# Side-chain changes in an antibody against a Leptonema illini polymerase beta domain

The starting design was an antibody Fv that had no reliably predicted position on its target, the DNA polymerase beta domain protein region from Leptonema illini. All structures and binding changes described here were computed, and none was observed experimentally.

The target sequence, possibly a single domain of the protein: MTLEAEARKRMVACLTETPIESAYLFGSYATGQAEADSDVDILVKLPPEVNLLQLAKIKRSLEKATGKRVDLLTEEGIAPDIRPFVNRQKILIYERHR

The starting design: VH: EVQLVQSGAEVKKPGESLKISCKGSGYSFTSYLVGWVRQMPGKGLEWMGIILLDDSDTRYSPSFQGQVTISADKSISTAYLQWSSLKASDTAMYYCARRPVADPGSEFWGQGTLVTVSS VL: DIQMTQSPSSLSASVGDRVTITCRASQSIDSNLNWYQQKPGKAPKLLIYAASNLQSGVPSRFSGSGSGTDFTLTISSLQPEDFATYYCQQTKTLPRTFGQGTKVEVK

The two are predicted to dock like this:
């Protein structure tokens, strides 16, 4: 299964109110293999000033928007040996316009 | 609860084929990697290779490239390790390990499959 | 491939001892190192990931340190259940590679 269109819209609306520079969906929701209890895996780019409290707040807001558990990761949070797998499957869902 | 259950012990003769399995349950397997590890009797751990279940992207250790086949059936959340022609030196314990793409601390291991190859 | 060399290959220790096991990588792996514990007949158990992060449910007497090429697993006060074989594994590049193991035996 993939992420429902309305859940995706709410997620994007949530992201526009954050300092996040870009967000990609990856994992089972990106590949269409998710089940009802699958986590939503999101790879984000952040400005350097975003702290852990702000990141935790963004995570909770996305969980409310999707009704699912959300894992937020940065490039540094993904082990180097598996980055090629993530980069191949990721799907852009949000990018901040300048 | 996430579990990895491996197929039962095997006793084989040299030259026979074999396919052993590693089945996940509790969560979807399609967004994470399954690795295979060999342990020969009384020896250390050897990393054999890894497969991404959702598209079967597979990478092997050079020592095992061409010696085994790693594959998956994502519809039943199962990874496989397969030999076309077993050798006595393939006698070992074989473990599978699940690693989610996003969480390196959430690694799970199967119980192991003992493969004995003797005349 | 990145080779991992553990030291020592085995050691004898008593309950309560401080135990130190080292692992050296043939090239820098930054902090991309796991430590595993294995008891006879059992699957390996992840203790520490990314050099120093303690896996959930692992006792605080276990700690990991190091970066680059030199890494250390420390057991601050050895317990009876800690007699086992310990392996390091680099996770920087594929293929992942294990050290040869360190057997911790009762003295």
């Amino acid at each position: 299964m993939t992420l429902e269109a309305e859940a995706r819209k709410r997620m994007v609306a949530c992201l526009t109110e954050t300092p996040i520079e870009s967000a990609y969906l990856f994992g089972s929701y990106a590949t269409g293999q998710a089940e009802a209890d699958s986590d939503v895996d999101i790879l984000v780019k952040l400005p350097p000033e975003v702290n852990l409290l702000q990141l935790a707040k963004i995570k909770r807001s996305l969980e409310k928007a999707t009704g699912k558990r959300v894992d937020l990761l940065t490039e540094e949070g993904i082990a180097p040996d598996i980055r090629p797998f993530v980069n191949r499957q990721k799907i852009l869902i949000y990018e901040r316009h300048r | 609860e996430v579990q990895l259950v491996q197929s039962g012990a095997e006793v084989k003769k040299p030259g026979e084929s074999l396919k052993i399995s590693c089945k996940g349950s509790g969560y979807s397997f399609t967004s994470y990697l399954v690795g295979w590890v060999r342990q020969m009797p009384g020896k250390g751990l050897e990393w054999m290779g890894i497969i991404l279940l959702d598209d079967s992207d597979t990478r092997y250790s050079p020592s095992f490239q061409g010696q085994v086949t790693i594959s998956a059936d994502k519809s039943i959340s199962t990874a496989y390790l397969q030999w076309s022609s077993l050798k006595a030196s393939d006698t070992a314990m074989y473990y599978c390990a699940r690693r989610p793409v996003a969480d390196p601390g959430s690694e799970f291991w199967g119980q192991g499959t003992l493969v004995t190859v003797s005349s | 491939d990145i080779q991992m060399t553990q030291s020592p290959s085995s050691l004898s220790a008593s309950v309560g001892d401080r135990v130190t096991i080292t692992c050296r990588a043939s090239q820098s792996i930054d902090s991309n190192l796991n430590w595993y514990q294995q008891k006879p007949g059992k699957a390996p158990k992840l203790l520490i990931y990314a050099a120093s992060n303690l896996q959930s449910g692992v006792p605080s007497r276990f700690s990991g340190s190091g970066s680059g090429t030199d890494f250390t697993l420390t057991i601050s006060s050895l317990q009876p259940e800690d007699f086992a074989t310990y392996y390091c594994q680099q996770t920087k590049t594929l293929p992942r590679t294990f050290g040869q193991g360190t057997k911790v035996e009762v003295k």

Antibody residues carry the prefix H: for the heavy chain or L: for the light chain, and unprefixed residues belong to the target. Numbering runs sequentially along each chain and follows no antibody scheme.

## L:K92N

L:K92N made predicted binding little different. The change removed a positive charge from CDR-L3, but neither version could be placed on the target with confidence, and the starting design was retained.

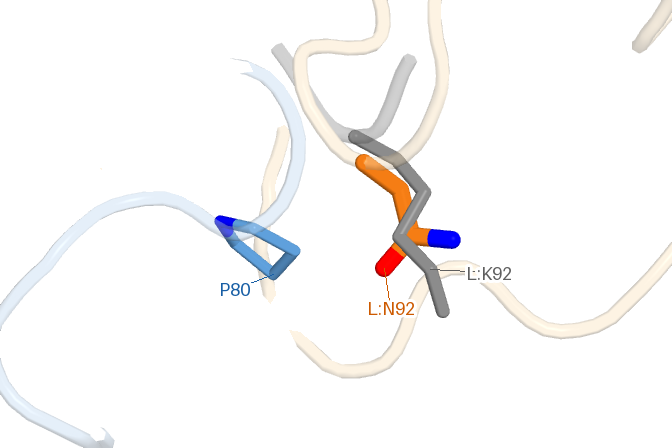
L:K92N near P80, with the old side chain in gray, the new one in orange and the target in blue. Throughout, dashed lines are the polar contacts of just the one model drawn; the discussion ignores those that don't recur across predictions.

## H:S28G

H:S28G left the modelled complex about as stable as before. Removing this small CDR-H1 side chain still gave no dependable binding geometry, and the change was set aside.

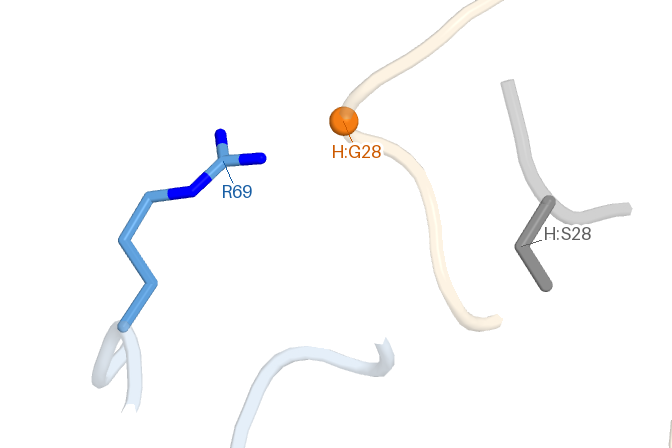
H:S28G near R69, with the old binder laid onto the new pose.

## H:D57G + H:R99Y

The predicted affinity of the H:D57G + H:R99Y mutant was higher than that of the starting design, and it became the best design so far. The antibody now took up a defined position. H:G57 in CDR-H2 grazed F85 and R88, while H:Y99 in CDR-H3 made no persistent target contact. Removing an awkward charge or reshaping a loop may have helped, but these sparse contacts did not explain the gain, and neither change was tested alone.

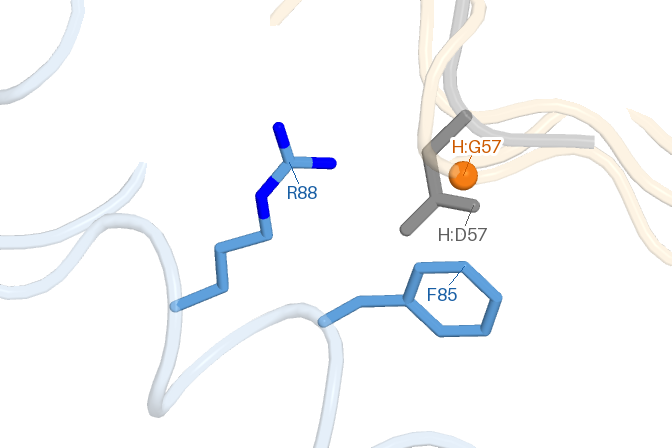
H:D57G with F85 and R88.

## L:R96S

L:R96S made predicted binding much weaker. In the best design so far, this CDR-L3 arginine lay against D81 and formed a salt bridge with it. Serine is short and uncharged, and the mutant lost its defined placement, suggesting that the charge pair helped anchor the antibody.

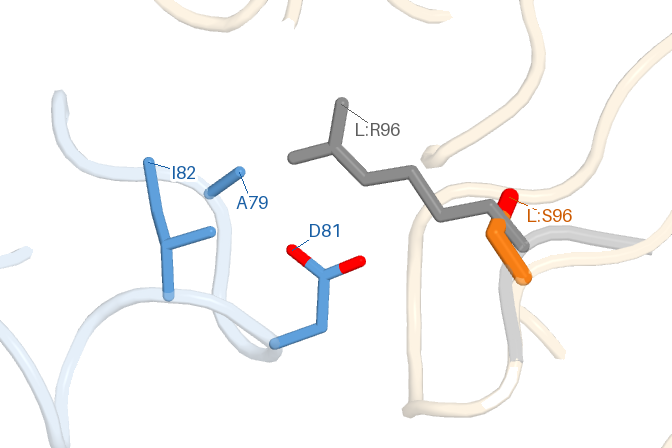
L:R96S laid onto the earlier design's pose, with A79, D81 and I82.

## L:T93K

L:T93K left the computed stability of the complex essentially unchanged and was not kept. Threonine and lysine alike only brushed D81, so the extra CDR-L3 charge produced no new salt bridge. Elsewhere, H:R59 settled against F85, and H:V101 gained a backbone hydrogen bond with A79 while losing its packing against V86.

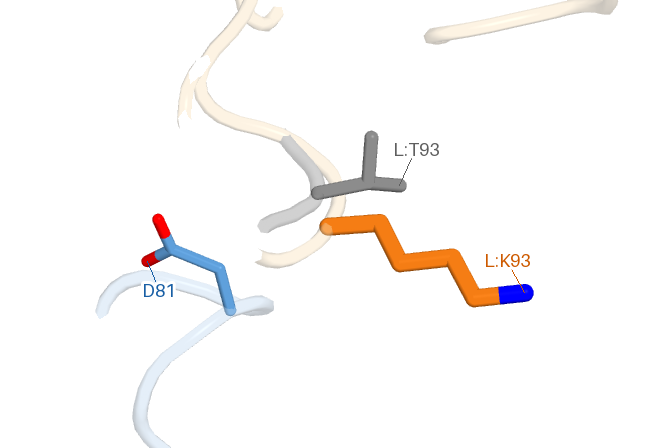
L:T93K beside D81.

## L:K92N with the altered heavy chain

Tried again, L:K92N gave a predicted affinity about equal to that of the best design so far. The lysine had rested against P80 and shared a main-chain hydrogen bond with D81, whereas asparagine only skimmed both. New packing of H:D54 against T31 and H:R59 against F85 may have offset the loss. The lysine was retained.

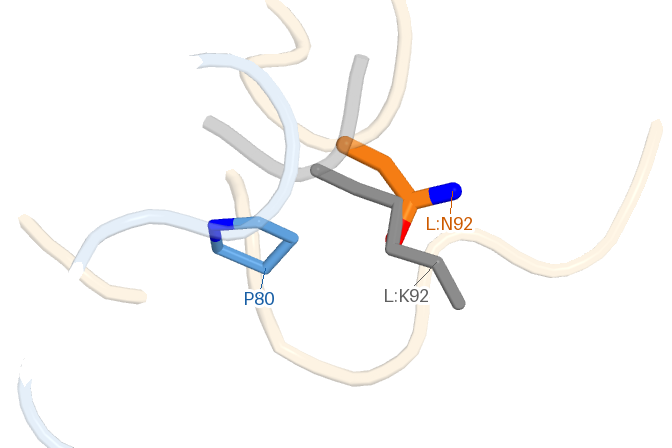
L:K92N beside P80.

## H:L52W + H:G57L

H:L52W + H:G57L weakened predicted binding. In CDR-H2, H:L52 had lain against the ring of F85, with H:G57 at the edge of F85 and R88. With both side chains enlarged, the antibody could no longer be placed reliably. Crowding around F85 was a plausible cause, although either change could have been responsible.

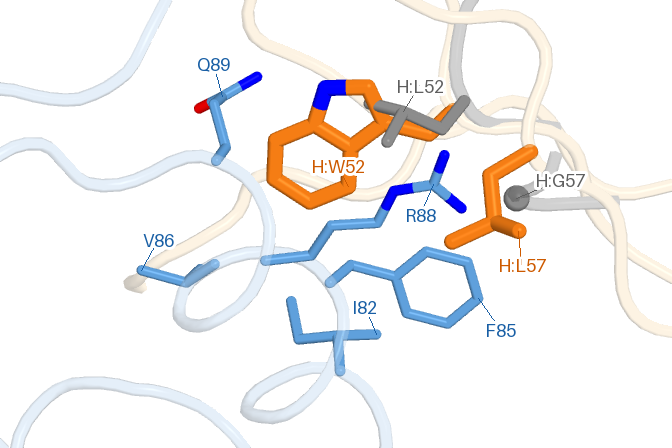
H:L52W + H:G57L with I82, F85, V86, R88 and Q89.

## H:T30Y

H:T30Y had no clear effect on the stability of the modelled complex and was dropped. This CDR-H1 position exchanged a glancing contact with S28 for one with Q33, and H:R59 again settled against F85. The aromatic ring apparently found room but little surface to bury.

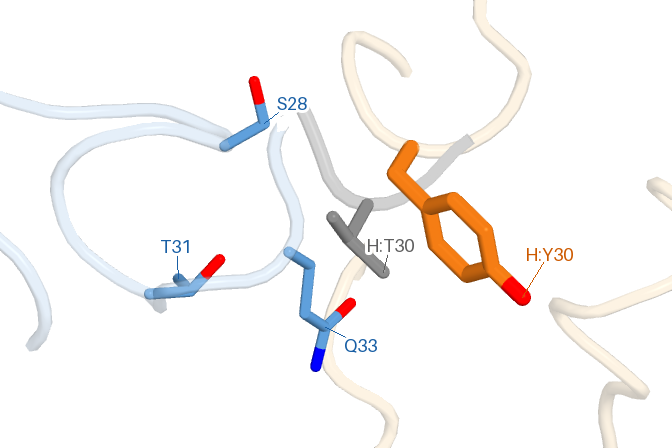
H:T30Y with S28, T31 and Q33.

## L:R96N

The expected affinity of the L:R96N mutant was far lower than that of the best design so far. The arginine's salt bridge and packing with D81 were gone, and no convincing binding geometry remained. Asparagine, like serine, can form hydrogen bonds, so polarity alone seemed unable to replace the charge and reach of arginine.

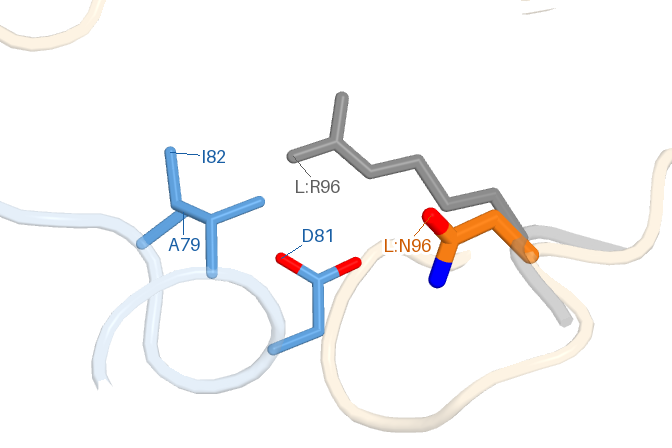
L:R96N laid onto the earlier design's pose, with A79, D81 and I82.

## H:R59L + H:A102Y

H:R59L + H:A102Y made computed binding weaker. H:R59 in CDR-H2 had lightly touched F85, and the methyl group of H:A102 in CDR-H3 had sat against L73. The mutant's position was uncertain. Tyrosine may have been too large for the space beside L73, but its effect could not be separated from the loss of the arginine.

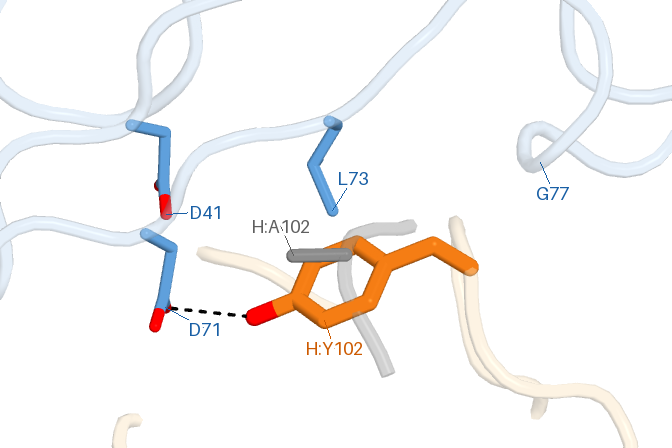
H:A102Y with D41, D71, L73 and G77.

## H:V101Y

H:V101Y stabilized the modelled complex and was carried forward. The CDR-H3 valine had contacted a hydrophobic patch formed by F26, I78 and V86. Tyrosine lay against F26, I82 and V86, and its backbone hydrogen-bonded to that of A79. The antibody also shifted: H:D54 gained packing and a backbone hydrogen bond with T31, plus a hydrogen bond to Q89, while H:L33 lost its packing against F85. The larger ring probably filled the patch better and seated CDR-H2 more favorably.

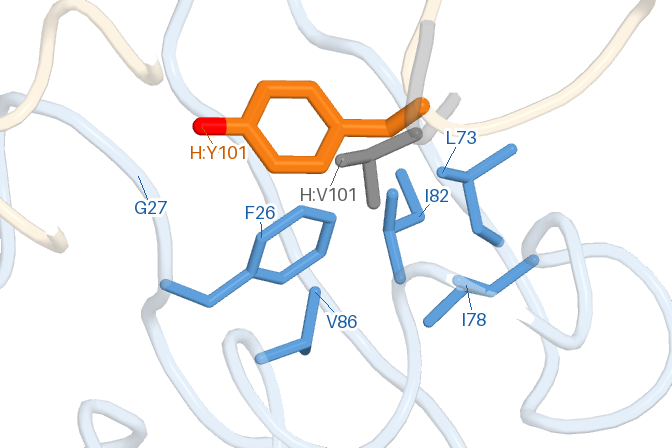
H:V101Y with F26, G27, L73, I78, I82 and V86.

## H:Y27F + H:Y101N

The H:Y27F + H:Y101N mutant had a far lower predicted affinity than the best design so far, and no trustworthy placement. H:Y27 in CDR-H1 had only grazed D37, whereas H:Y101 had engaged F26, I82 and V86. Putting a small polar amide on that hydrophobic surface seemed the likelier cause, though the paired changes left this unproven.

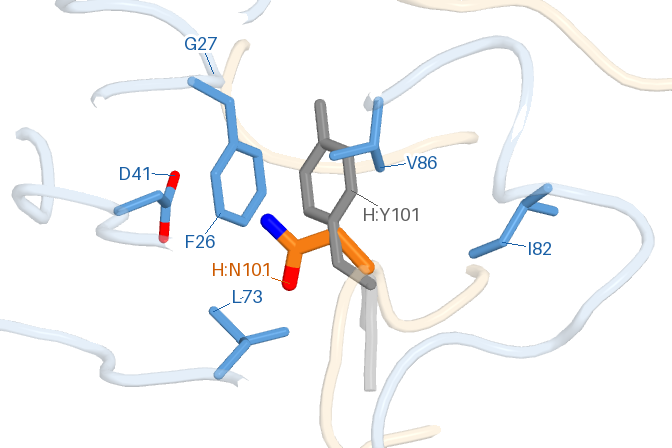
H:Y101N with F26, G27, D41, L73, I82 and V86.

## H:R59K + H:A102F

H:R59K + H:A102F made binding weaker in the prediction. Lysine lay against F85, as the arginine by then did, and phenylalanine kept the alanine's contact with L73 while also reaching D71. An apolar ring beside a carboxylate can displace water without replacing its hydrogen bonds, which may have been costly. A contribution from the lysine could not be excluded.

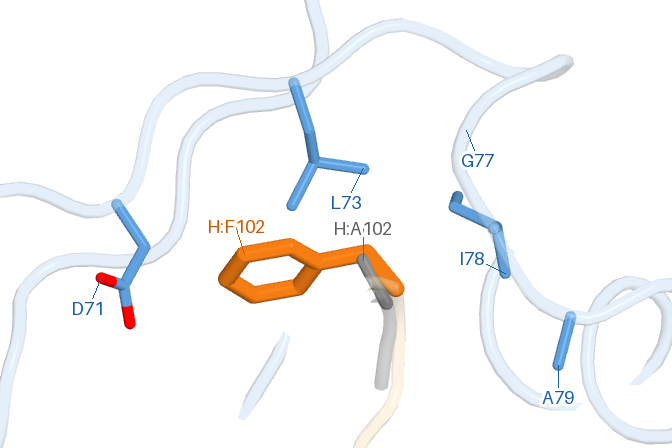
H:A102F with D71, L73, G77, I78 and A79.

## H:Y101I

H:Y101I destabilized the computed complex. Isoleucine still met F26 and I82, but exchanged V86 for I78 and lacked the backbone hydrogen bond with A79. CDR-H2 also loosened, losing the bonds from H:D54 to T31 and H:S56 to Q89, and the contact of H:D55 with Q33. Since both valine and isoleucine fared worse than tyrosine, the site appeared to reward length and shape as well as hydrophobicity.

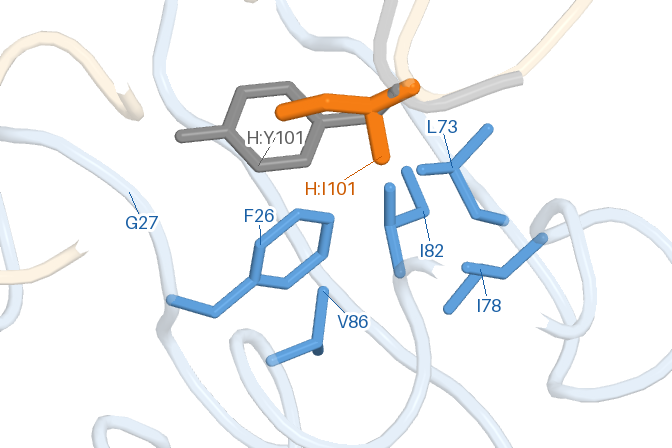
H:Y101I with F26, G27, L73, I78, I82 and V86.

## H:D54I

The predicted affinity of the H:D54I mutant was lower than that of the best design so far. The aspartate had nestled against G27, S28 and T31, with a backbone hydrogen bond to T31 and a hydrogen bond to Q89. Isoleucine touched G27, T31 and Q89 but formed neither bond. H:D55 lost its packing with Q33 and H:S56 its bond to Q89. A new contact between H:A102 and I78 evidently did not make up for this polar network.

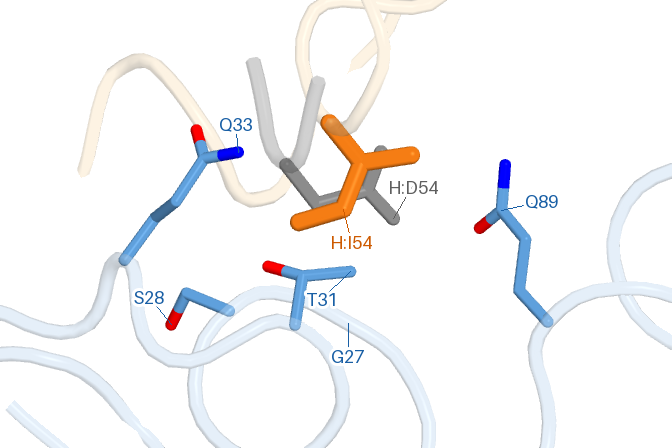
H:D54I with G27, S28, T31, Q33 and Q89.

## H:D54E

H:D54E also weakened modelled binding. Glutamate preserved the charge, the contacts with G27 and S28 and the backbone bond to T31, but lost the packing against T31 and the bond to Q89. The neighboring contacts of H:D55 with Q33 and H:S56 with Q89 again disappeared. An extra methylene group was apparently enough to disturb the loop's fit.

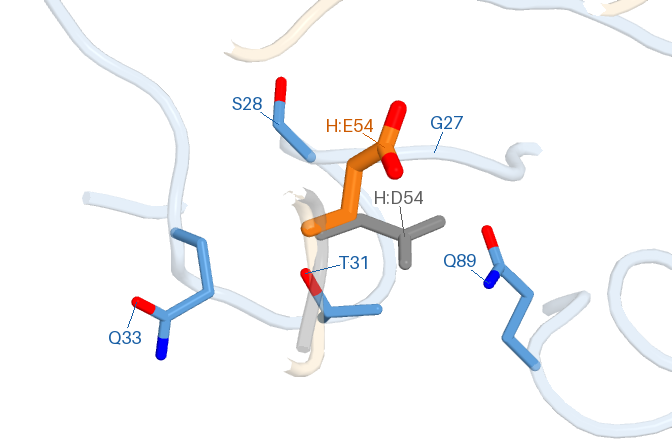
H:D54E with G27, S28, T31, Q33 and Q89.

## H:P104M

H:P104M stabilized the predicted complex and was kept. Neither proline nor methionine made lasting contact with the target from this CDR-H3 position. However, the adjacent H:D103 gained a main-chain hydrogen bond with G77 and packing against A79, and L:R96 gained packing against D81. Proline restricts the backbone, so replacing it may have let the loop settle closer to the target.

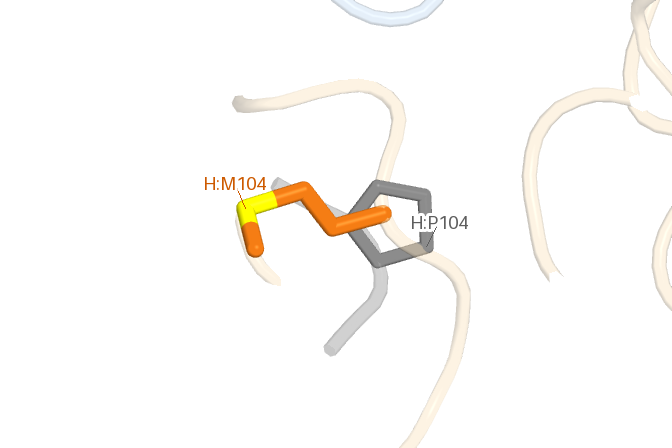
H:P104M, with no target residue close enough to be drawn.

## The resulting design and what the target favored

The best design overall carried H:D57G + H:R99Y + H:V101Y + H:P104M. It was predicted to bind far better than the starting design, although its interface was modelled with only moderate confidence.

The final sequence: VH: EVQLVQSGAEVKKPGESLKISCKGSGYSFTSYLVGWVRQMPGKGLEWMGIILLDDSGTRYSPSFQGQVTISADKSISTAYLQWSSLKASDTAMYYCARYPYADMGSEFWGQGTLVTVSS VL: DIQMTQSPSSLSASVGDRVTITCRASQSIDSNLNWYQQKPGKAPKLLIYAASNLQSGVPSRFSGSGSGTDFTLTISSLQPEDFATYYCQQTKTLPRTFGQGTKVEVK

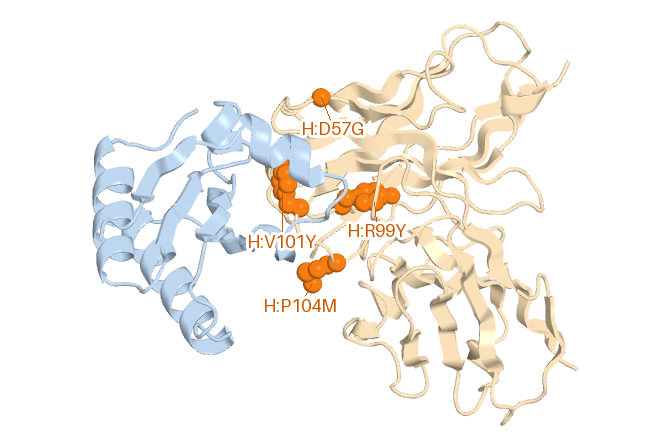
The whole final complex, with the target in pale blue, the binder in pale orange and the side chains that differ from the start as orange spheres.

In this model, CDR-H1 ran along the polar loop from E35 to D39, and the framework residue H:K74 hydrogen-bonded to Q33. H:L33 met I82, while H:L52, H:R59 and L:L94 gathered around F85, leaving H:R59 close to the like charge of R88. L:N32 rested against P80, and the backbone of L:K92 bonded to that of D81.

The predictions were clearest at three positions. They favored a long, positively charged arginine at L:96 to pair with D81, a tyrosine at H:101 to cover F26, I82 and V86, and a short, polar aspartate at H:54 to fit beside T31 and Q89. They also preferred methionine to proline at H:104, probably for the shape of the loop, and favored glycine at H:57 together with tyrosine at H:99.

The predictions argued against short neutral residues at L:96, branched aliphatic residues at H:101, and a longer or apolar residue at H:54. More tentatively, since the evidence came from paired changes, they favored avoiding extra bulk at H:52 and H:57 beside F85, and keeping H:102 small against L73.